Mutations in an antibody Fv against an XRE family transcriptional regulator

The target was an XRE family transcriptional regulator from Bacilli, or possibly one domain of it: MQYKLFALRKEQNMSQSEVASLLGITTKTYGLKERGESPFDSDEMFKLSRLFNRPMDEIFLPRSHRIGDKF

The starting Fv, with each chain numbered sequentially (H: marks heavy-chain residues, L: light-chain residues, and target residues have no prefix): VH: QVQLVQSGAEVKKPGASVKVSCKASGYDFEETIMVWVRQAPGQGLEWMGDLIEYLDLAFYSENFKGRVTMTRDTSTSTVYMELSSLRSEDTAVYYCARFANPGVASSHWGQGTLVTVSS VL: DIQMTQSPSSLSASVGDRVTITCQASQDDDYDLSWYQQKPGKAPKLLIYYTDNLHDGVPSRFSGSGSGQDYTLTISSLQPEDFATYYCLQEGHIPDTFGQGTKLEIK

Predicted structure:
């Protein structure tokens, strides 16, 4: 799950449909990406970086990396 | 398999506070979102707030007017919900629930904690 | 806030019946709508997430649909274990809001 993105969206009181519209994707597709079931593409990541005025590492987590699984 | 075990039932007087615990096991090293929901007797479900464990960040329902606080003890995998300035209408069963990772809404629920507020 | 209005508030049905429960949002919803089943004295159990996704281990007789303001839970052939209260939940807009519930009783 993209926990940083989820928190930023909730802090801005934005719905998934509002963010999805800004990205030009469906709400369902956005939901899959926010849950980590589908990746954001680079254009979407740039748009979200501008939307939240944050660098990408403050918005996104690696999808294949479990928090706490370190070696 | 995820298991959520909540603290036992409590009886409180108006104006007191209650702190309900929710201990999680079976999701080793995986942090998620803990949700708190309550249900008054014979009533529906009411969202109280979320704790994003990864960020140690909570979002609260305005319906509680700042009376709710959610915290985590990472050493015991336990989340707490504290409700202050209790009123008789706060009598309810309080549930914790977790998102399963990835992509599932509140798929794992605690057993519930009855809090009774009586004069 | 989005208000979720469930219909009907209660329903009597027989084993084998097709049952439909609806949730109506007060404004266009985020598709982030889930359905829960609750039996007396038990915690809610997740049935459907993201409008139409069946949660693992939930029987295929349960299905979800909807968009915009109107969402539906369908039980295609009612079984004895399906008598419970059903809730929808929207999680796309803050605050998260439940429907008021639909009690499904044996006829």
């Amino acid at each position: 799950m993209q926990y940083k993105l989820f928190a930023l969206r909730k802090e801005q009181n934005m719905s998934q449909s509002e963010v999805a519209s800004l990205l030009g994707i469906t709400t369902k597709t956005y939901g899959l990406k926010e849950r980590g079931e589908s990746p954001f593409d680079s254009d979407e990541m740039f748009k979200l970086s501008r939307l939240f005025n944050r660098p990408m590492d403050e918005i996104f987590l690696p999808r294949s990396h479990r928090i706490g699984d370190k070696f | 398999q995820v298991q959520l075990v909540q603290s036992g039932a409590e009886v409180k007087k108006p104006g007191a506070s209650v702190k309900v615990s929710c201990k999680a096991s079976g999701y080793d090293f995986e942090e998620t979102i803990m949700v708190w929901v309550r249900q008054a007797p014979g009533q529906g479900l009411e969202w109280m707030g979320d704790l994003i464990e990864y960020l140690d960040l909570a979002f609260y329902s305005e319906n509680f007017k700042g009376r709710v606080t959610m915290t985590r003890d990472t050493s015991t995998s336990t989340v707490y919900m504290e409700l202050s300035s209790l009123r008789s209408e706060d009598t309810a069963v309080y549930y914790c629930a977790r998102f399963a990772n990835p992509g599932v809404a509140s798929s794992h629920w605690g057993q519930g904690t009855l809090v009774t507020v009586s004069s | 806030d989005i208000q979720m209005t469930q219909s009907p508030s209660s329903l009597s049905a027989s084993v084998g019946d097709r049952v439909t429960i609806t949730c109506q949002a007060s404004q266009d919803d985020d598709y982030d709508l889930s359905w829960y089943q609750q039996k007396p004295g038990k915690a809610p159990k997740l049935l459907i997430y993201y409008t139409d996704n069946l949660h693992d281990g939930v029987p295929s007789r349960f299905s979800g649909s909807g968009s915009g303001q109107d969402y539906t839970l369908t039980i295609s052939s009612l079984q004895p274990e399906d008598f419970a209260t059903y809730y929808c939940l929207q999680e796309g807009h803050i605050p998260d809001t439940f429907g008021q519930g639909t009690k499904l009783e044996i006829k």

All structures and binding effects described here were computed, and would need confirming by experiment.

Design 1. With L:Asp32Glu, the binder was predicted to hold the target more firmly. The aspartate in CDR-L1 had only grazed Gln16. Glutamate, one methylene longer, lay against Gln16 and formed a salt bridge with Arg9. That extra reach apparently outweighed both the nearby negative charge of Glu34 and the loss of contact between L:Tyr50 and Gly31. This design became the reference, the basis for further mutation and comparison.

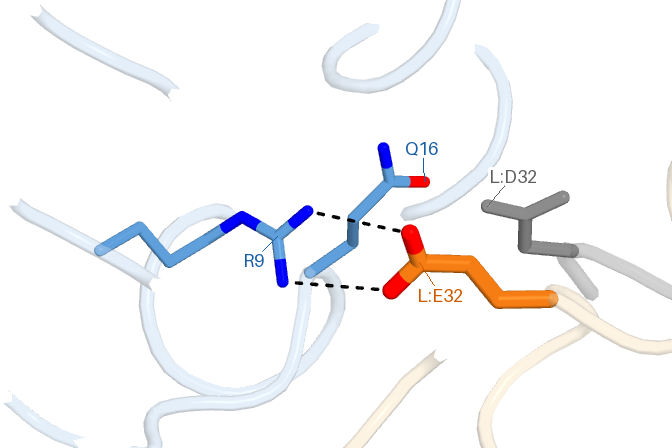
L:Asp32Glu beside Arg9 and Gln16, with the old side chain in gray, the new one in orange and target residues in blue. The close-ups each come from a single predicted structure, whose polar contacts are dashed; the text follows the consensus of the predictions, so the two can differ.

Design 2. Predicted affinity for the H:Tyr54Gly variant stayed about the same. The CDR-H2 tyrosine had rested against Tyr3 and Leu61, whereas glycine only brushed Tyr3, and H:Ile33 lost its contact with Tyr3. The ring thus seemed to contribute little on balance. The reference was unchanged.

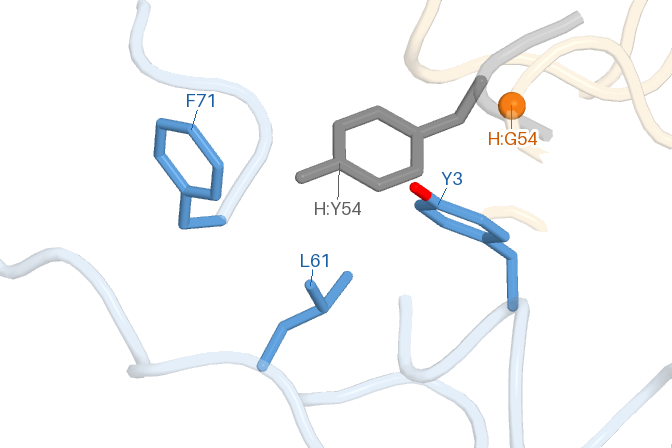
H:Tyr54Gly with target residues Tyr3, Leu61 and Phe71.

Design 3. The bottom line on L:Tyr31Lys was poorer predicted binding. The CDR-L1 tyrosine had lain across Thr27 and Lys28 on a target helix, but lysine found no lasting partner. Next door, L:Glu32 lost its Arg9 salt bridge, although it escaped Glu34 and gained a hydrogen bond to the Gln16 backbone. A flexible, charged chain was probably a poor substitute for the ring's flat surface, and tyrosine was kept.

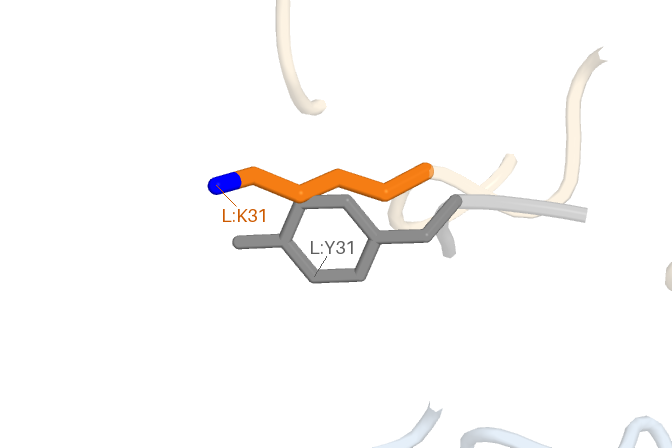
L:Tyr31Lys, with the previous binder superimposed on the new pose.

Design 4. Under H:Leu55Tyr, modelled binding was worse. The CDR-H2 leucine had fitted against Tyr3 and Lys4; tyrosine instead met Ala7 and hydrogen-bonded to the Glu58 backbone. H:Tyr54 picked up Lys4, but H:Ile52 lost Tyr3 and L:His93 lost Ser15. The larger side chain may have disturbed more packing than its hydrogen bond repaid, and leucine stayed.

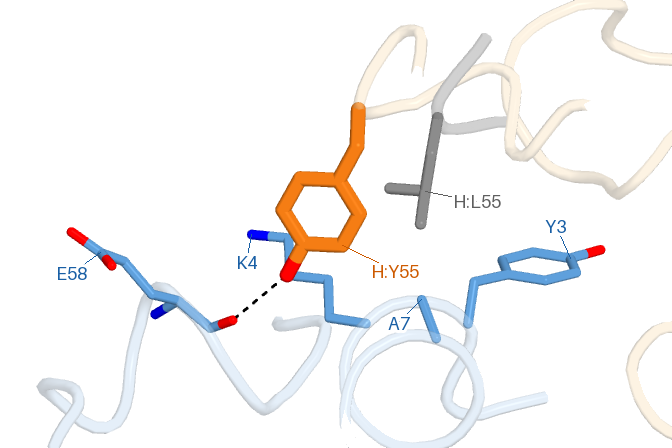
H:Leu55Tyr with target residues Tyr3, Lys4, Ala7 and Glu58.

Design 5. With L:Gly92Pro, the binder was expected to hold the target less firmly. The CDR-L3 glycine had skimmed Arg9, Lys10, Met14 and Ser15, and proline made a backbone hydrogen bond to Arg9. CDR-L1 changed partners, however: L:Asp29 took over the hydrogen bonds to Ser15 and Ser17 from L:Asp30, which turned to Thr27, while L:Tyr31 lost Thr27. Proline's rigid ring possibly strained the fit of these loops. The mutation was dropped.

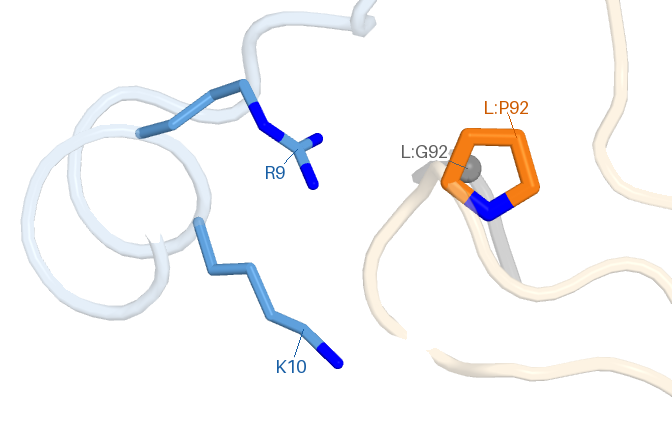
L:Gly92Pro beside target residues Arg9 and Lys10.

Design 6. Predicted affinity for the H:Ile52Thr variant went down. Isoleucine in CDR-H2 had covered Tyr3, Phe6 and Ala7, a hydrophobic patch on a target helix. The smaller, more polar threonine no longer reached Phe6, H:Ile33 lost Met1, and L:Glu91 lost its backbone hydrogen bond to Lys10. An H:Asp50 salt bridge to Lys10 and new contacts from H:Thr32 to Tyr3 and H:Tyr54 to Lys4 did not compensate, suggesting that nonpolar coverage mattered more. Isoleucine was retained.

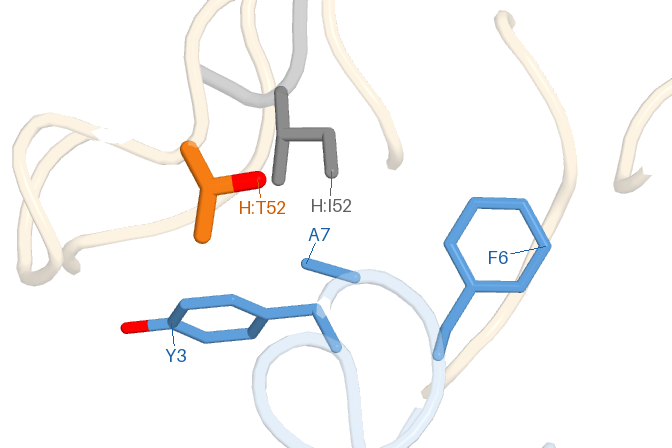
H:Ile52Thr with target residues Tyr3, Phe6 and Ala7.

Design 7. For H:Tyr54Trp, the computed result was poorer binding. Tryptophan kept the contact with Tyr3 but lost Leu61. Glycine had also given up Leu61 without penalty, so that loss alone did not explain the result; perhaps the bulky indole was harder to accommodate. The reference kept tyrosine.

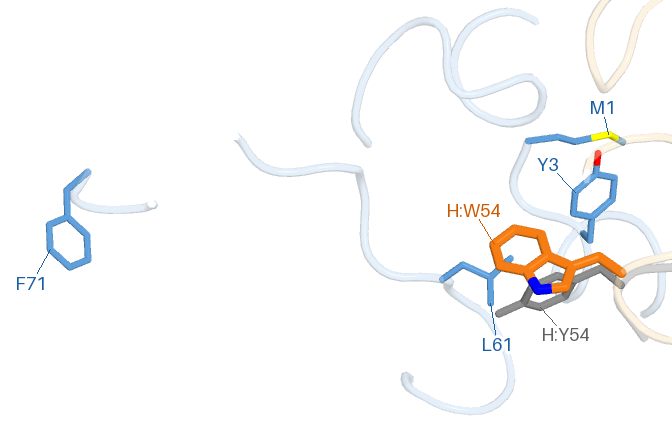
H:Tyr54Trp with target residues Met1, Tyr3, Leu61 and Phe71.

Design 8. Under L:Gly92Ala, predicted binding was better. Like glycine, alanine made only glancing contact with Arg9, Lys10, Met14 and Ser15. The differences lay in CDR-L1, where L:Glu32 gained a hydrogen bond to the Gln16 backbone and was no longer close to Glu34, and L:Asp30 switched a hydrogen bond from Ser15 to Thr27. A methyl group may have steadied the loops without proline's severe constraints. This became the reference, with L:Asp32Glu carried along.

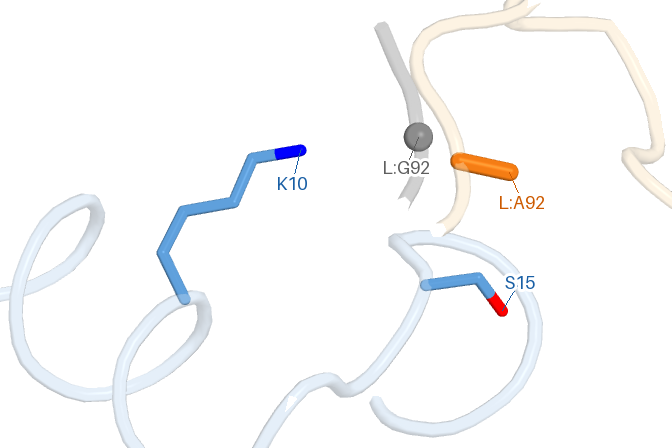
L:Gly92Ala beside target residues Lys10 and Ser15.

Design 9. With L:His93Gly, the modelled binder held the target far less firmly. The CDR-L3 histidine had hydrogen-bonded to the Asn13 backbone and leaned on Ser15, both in a target loop. Glycine made no persistent contact, and the salt bridge from L:Asp52 to Lys28 also disappeared. Histidine looked like an anchor for this side of the interface, and it stayed.

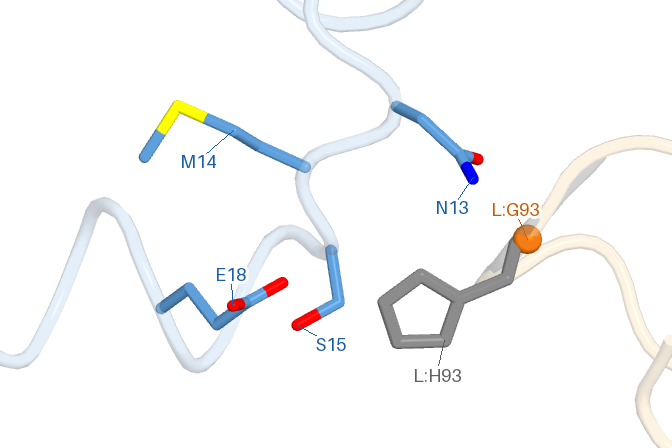
L:His93Gly with target residues Asn13, Met14, Ser15 and Glu18.

Design 10. Predicted affinity for the L:His93Trp variant fell sharply. Tryptophan lay against Asn13 and Ser15 but lacked histidine's hydrogen bond, and the backbone bond from L:Ile94 to Asn13 went too. L:Glu32 lost its bond to Gln16 and again sat near Glu34, while L:Asp30 traded Thr27 for bonds to Ser15 and the Ser17 backbone. Taken with glycine, this suggested that the site needed histidine's particular size and polarity. The reference stood.

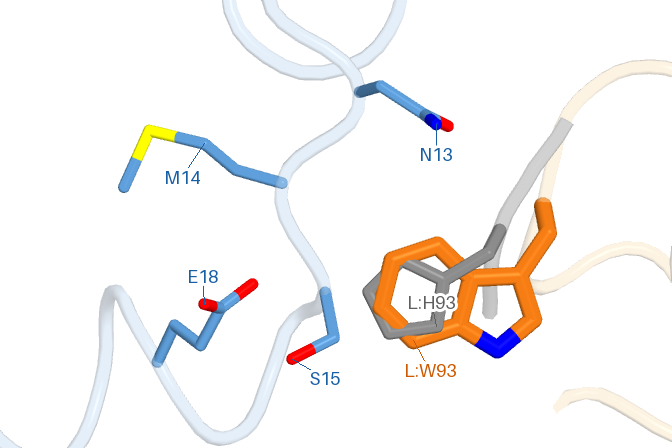
L:His93Trp with target residues Asn13, Met14, Ser15 and Glu18.

Design 11. The bottom line on H:Phe59Met was essentially unaffected predicted binding. Phenylalanine in CDR-H2 had spanned Ala7, Lys10 and Glu11. Methionine settled against Phe6 and Lys10, and L:Asp96 gained a salt bridge to Lys10. It appeared to be an even exchange between sizeable nonpolar side chains, and it was not carried forward.

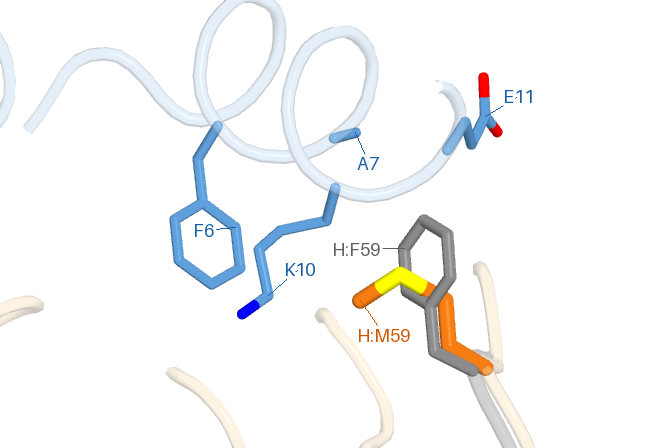
H:Phe59Met with target residues Phe6, Ala7, Lys10 and Glu11.

Design 12. Under L:Ile94Thr, computed binding was worse. This CDR-L3 position kept its backbone hydrogen bond to Asn13, but isoleucine's packing against Lys10 gave way to a hydrogen bond. The salt bridges from L:Glu32 to Arg9 and L:Asp52 to Lys28 were lost as well. Much of a lysine side chain is hydrocarbon, and covering it was plausibly worth more than a polar contact. Isoleucine remained.

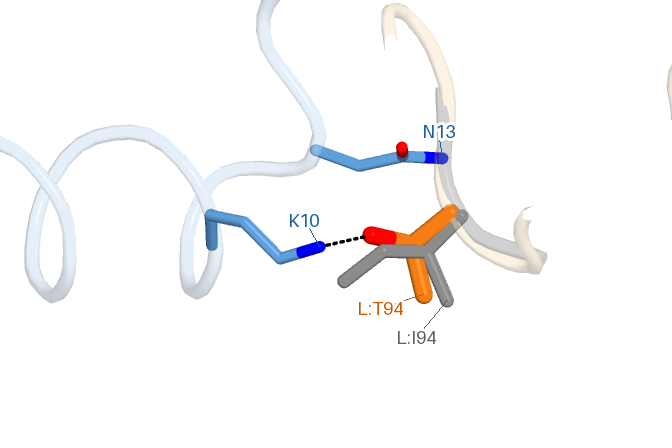
L:Ile94Thr beside target residues Lys10 and Asn13.

Design 13. With L:Asp30Gly, the binder was predicted to hold the target more firmly. The CDR-L1 aspartate had sat against Ser17 and hydrogen-bonded to it and to Thr27; glycine scarcely reached Ser17. The contacts did not account for the gain. Glycine may have relaxed the loop or avoided the cost of stripping water from a carboxylate. The mutation joined L:Asp32Glu + L:Gly92Ala in the new reference.

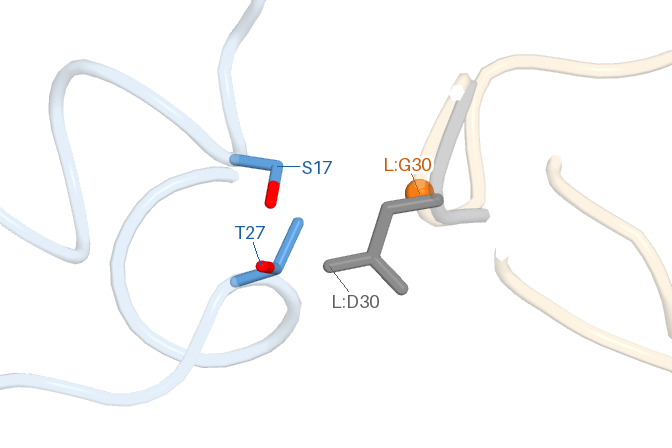
L:Asp30Gly beside target residues Ser17 and Thr27.

Design 14. Predicted affinity for the L:Ile94Leu variant was about the same. Leucine reproduced both the packing against Lys10 and the backbone hydrogen bond to Asn13. Set beside threonine, this implied that nonpolar bulk counted for more than where the side chain branched. The reference did not change.

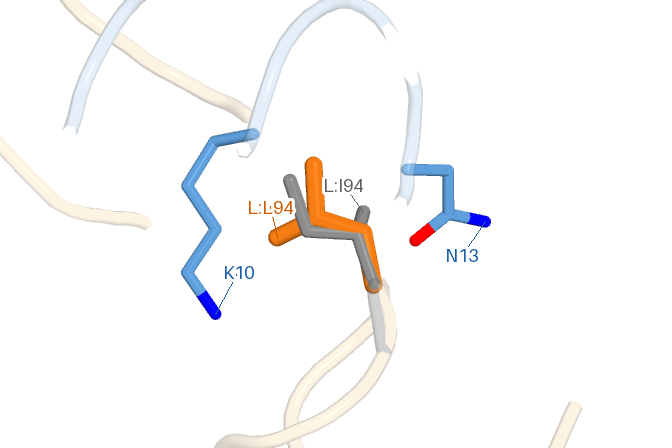
L:Ile94Leu beside target residues Lys10 and Asn13.

Design 15. For H:Leu57Lys, the prediction was poorer binding. The CDR-H2 leucine had made only slight contact with Ala7 and Glu11. Lysine lay along Glu11 and formed a salt bridge with it, but the binder shifted on the target. H:Tyr54 gained Lys4 and Ala7, and H:Leu55 gained Ala7, while H:Ile33 lost Met1 and Tyr3 and H:Glu31 lost its backbone hydrogen bond to Tyr3. The charge pair seemingly came at the expense of CDR-H1's contacts, and leucine was kept.

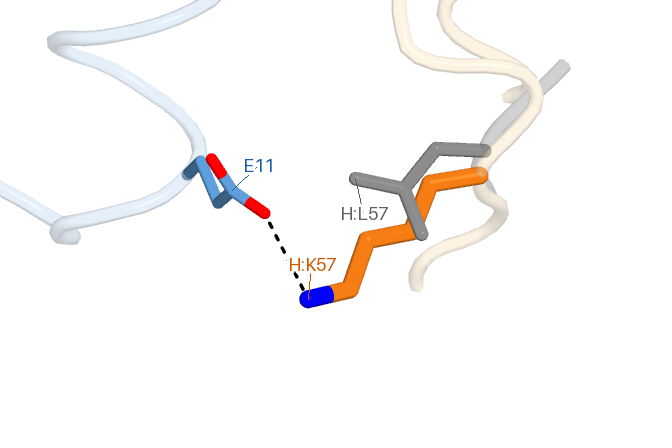
H:Leu57Lys near target Glu11, with the previous binder superimposed on the new pose.

Design 16. Under L:Tyr31Glu, modelled binding was worse. Glutamate hardly engaged Thr27 and Lys28, where the ring had rested, and L:Tyr50 lost its hydrogen bond to the Thr27 backbone. No salt bridge to Lys28 formed despite the opposite charges. Since lysine had also fared worse here, aromatic packing was the likely requirement, and tyrosine stayed.

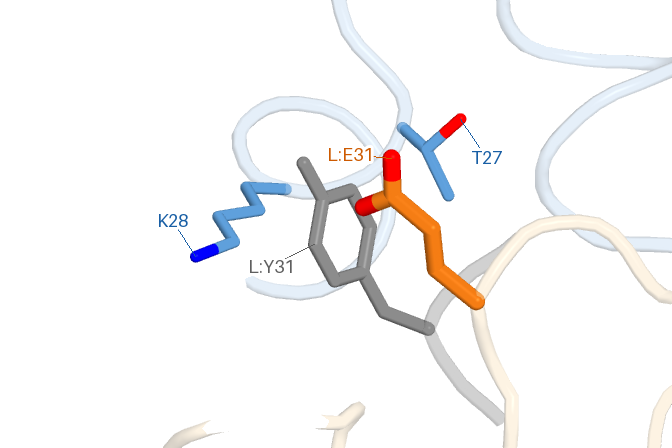
L:Tyr31Glu beside target residues Thr27 and Lys28.

Design 17. With H:Phe99Tyr, the binder was predicted to hold the target about as firmly as before. Neither ring at this CDR-H3 position kept a consistent contact with the target, so the added hydroxyl presumably had little to act on. The mutation was not adopted.

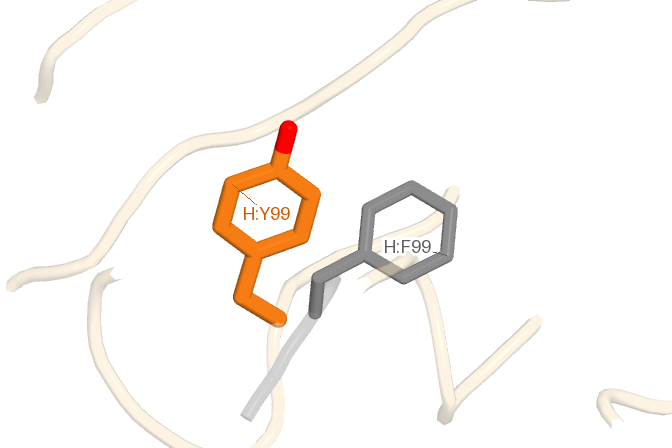
Close-up of H:Phe99Tyr.

The best overall was design 13, carrying L:Asp30Gly + L:Asp32Glu + L:Gly92Ala. It was predicted to bind far better than the starting Fv, and its interface was modelled with confidence.

Its sequence was: VH: QVQLVQSGAEVKKPGASVKVSCKASGYDFEETIMVWVRQAPGQGLEWMGDLIEYLDLAFYSENFKGRVTMTRDTSTSTVYMELSSLRSEDTAVYYCARFANPGVASSHWGQGTLVTVSS VL: DIQMTQSPSSLSASVGDRVTITCQASQDDGYELSWYQQKPGKAPKLLIYYTDNLHDGVPSRFSGSGSGQDYTLTISSLQPEDFATYYCLQEAHIPDTFGQGTKLEIK

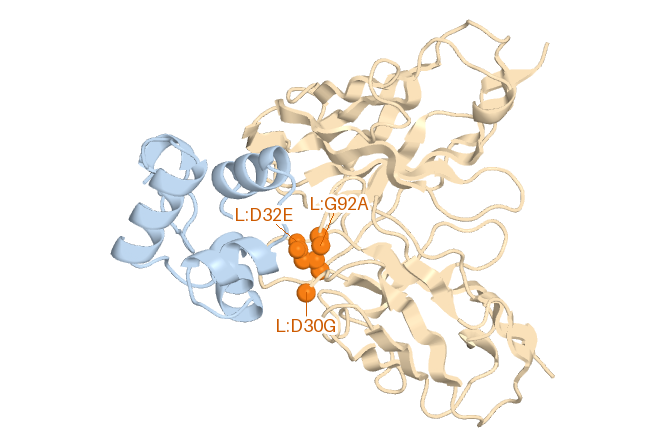
The whole final complex, with the target in pale blue, the binder in pale orange and side chains that differ from the start as orange spheres.

On the heavy chain, the predictions favored nonpolar coverage of the target's N-terminal helix, with H:Ile52 over Tyr3, Phe6 and Ala7, H:Leu55 against Tyr3 and Lys4, and phenylalanine or methionine at H:59. H:Glu31, H:Ile33 and H:Pro102 also met the target but were never mutated.

On the light chain, they most strongly favored keeping L:His93, which in the final model lay against Asn13 and Ser15 and hydrogen-bonded to Glu18. They also favored tyrosine at L:31 over Thr27 and Lys28, glutamate at L:32 to reach Arg9, isoleucine or leucine at L:94 along Lys10, glycine at L:30 and alanine at L:92.

The predictions argued against a charge at L:31, threonine at H:52 or L:94, proline at L:92, glycine or tryptophan at L:93, extra bulk at H:54 or H:55, and lysine at H:57. A new hydrogen bond or salt bridge was seldom predicted to help when it cost existing packing.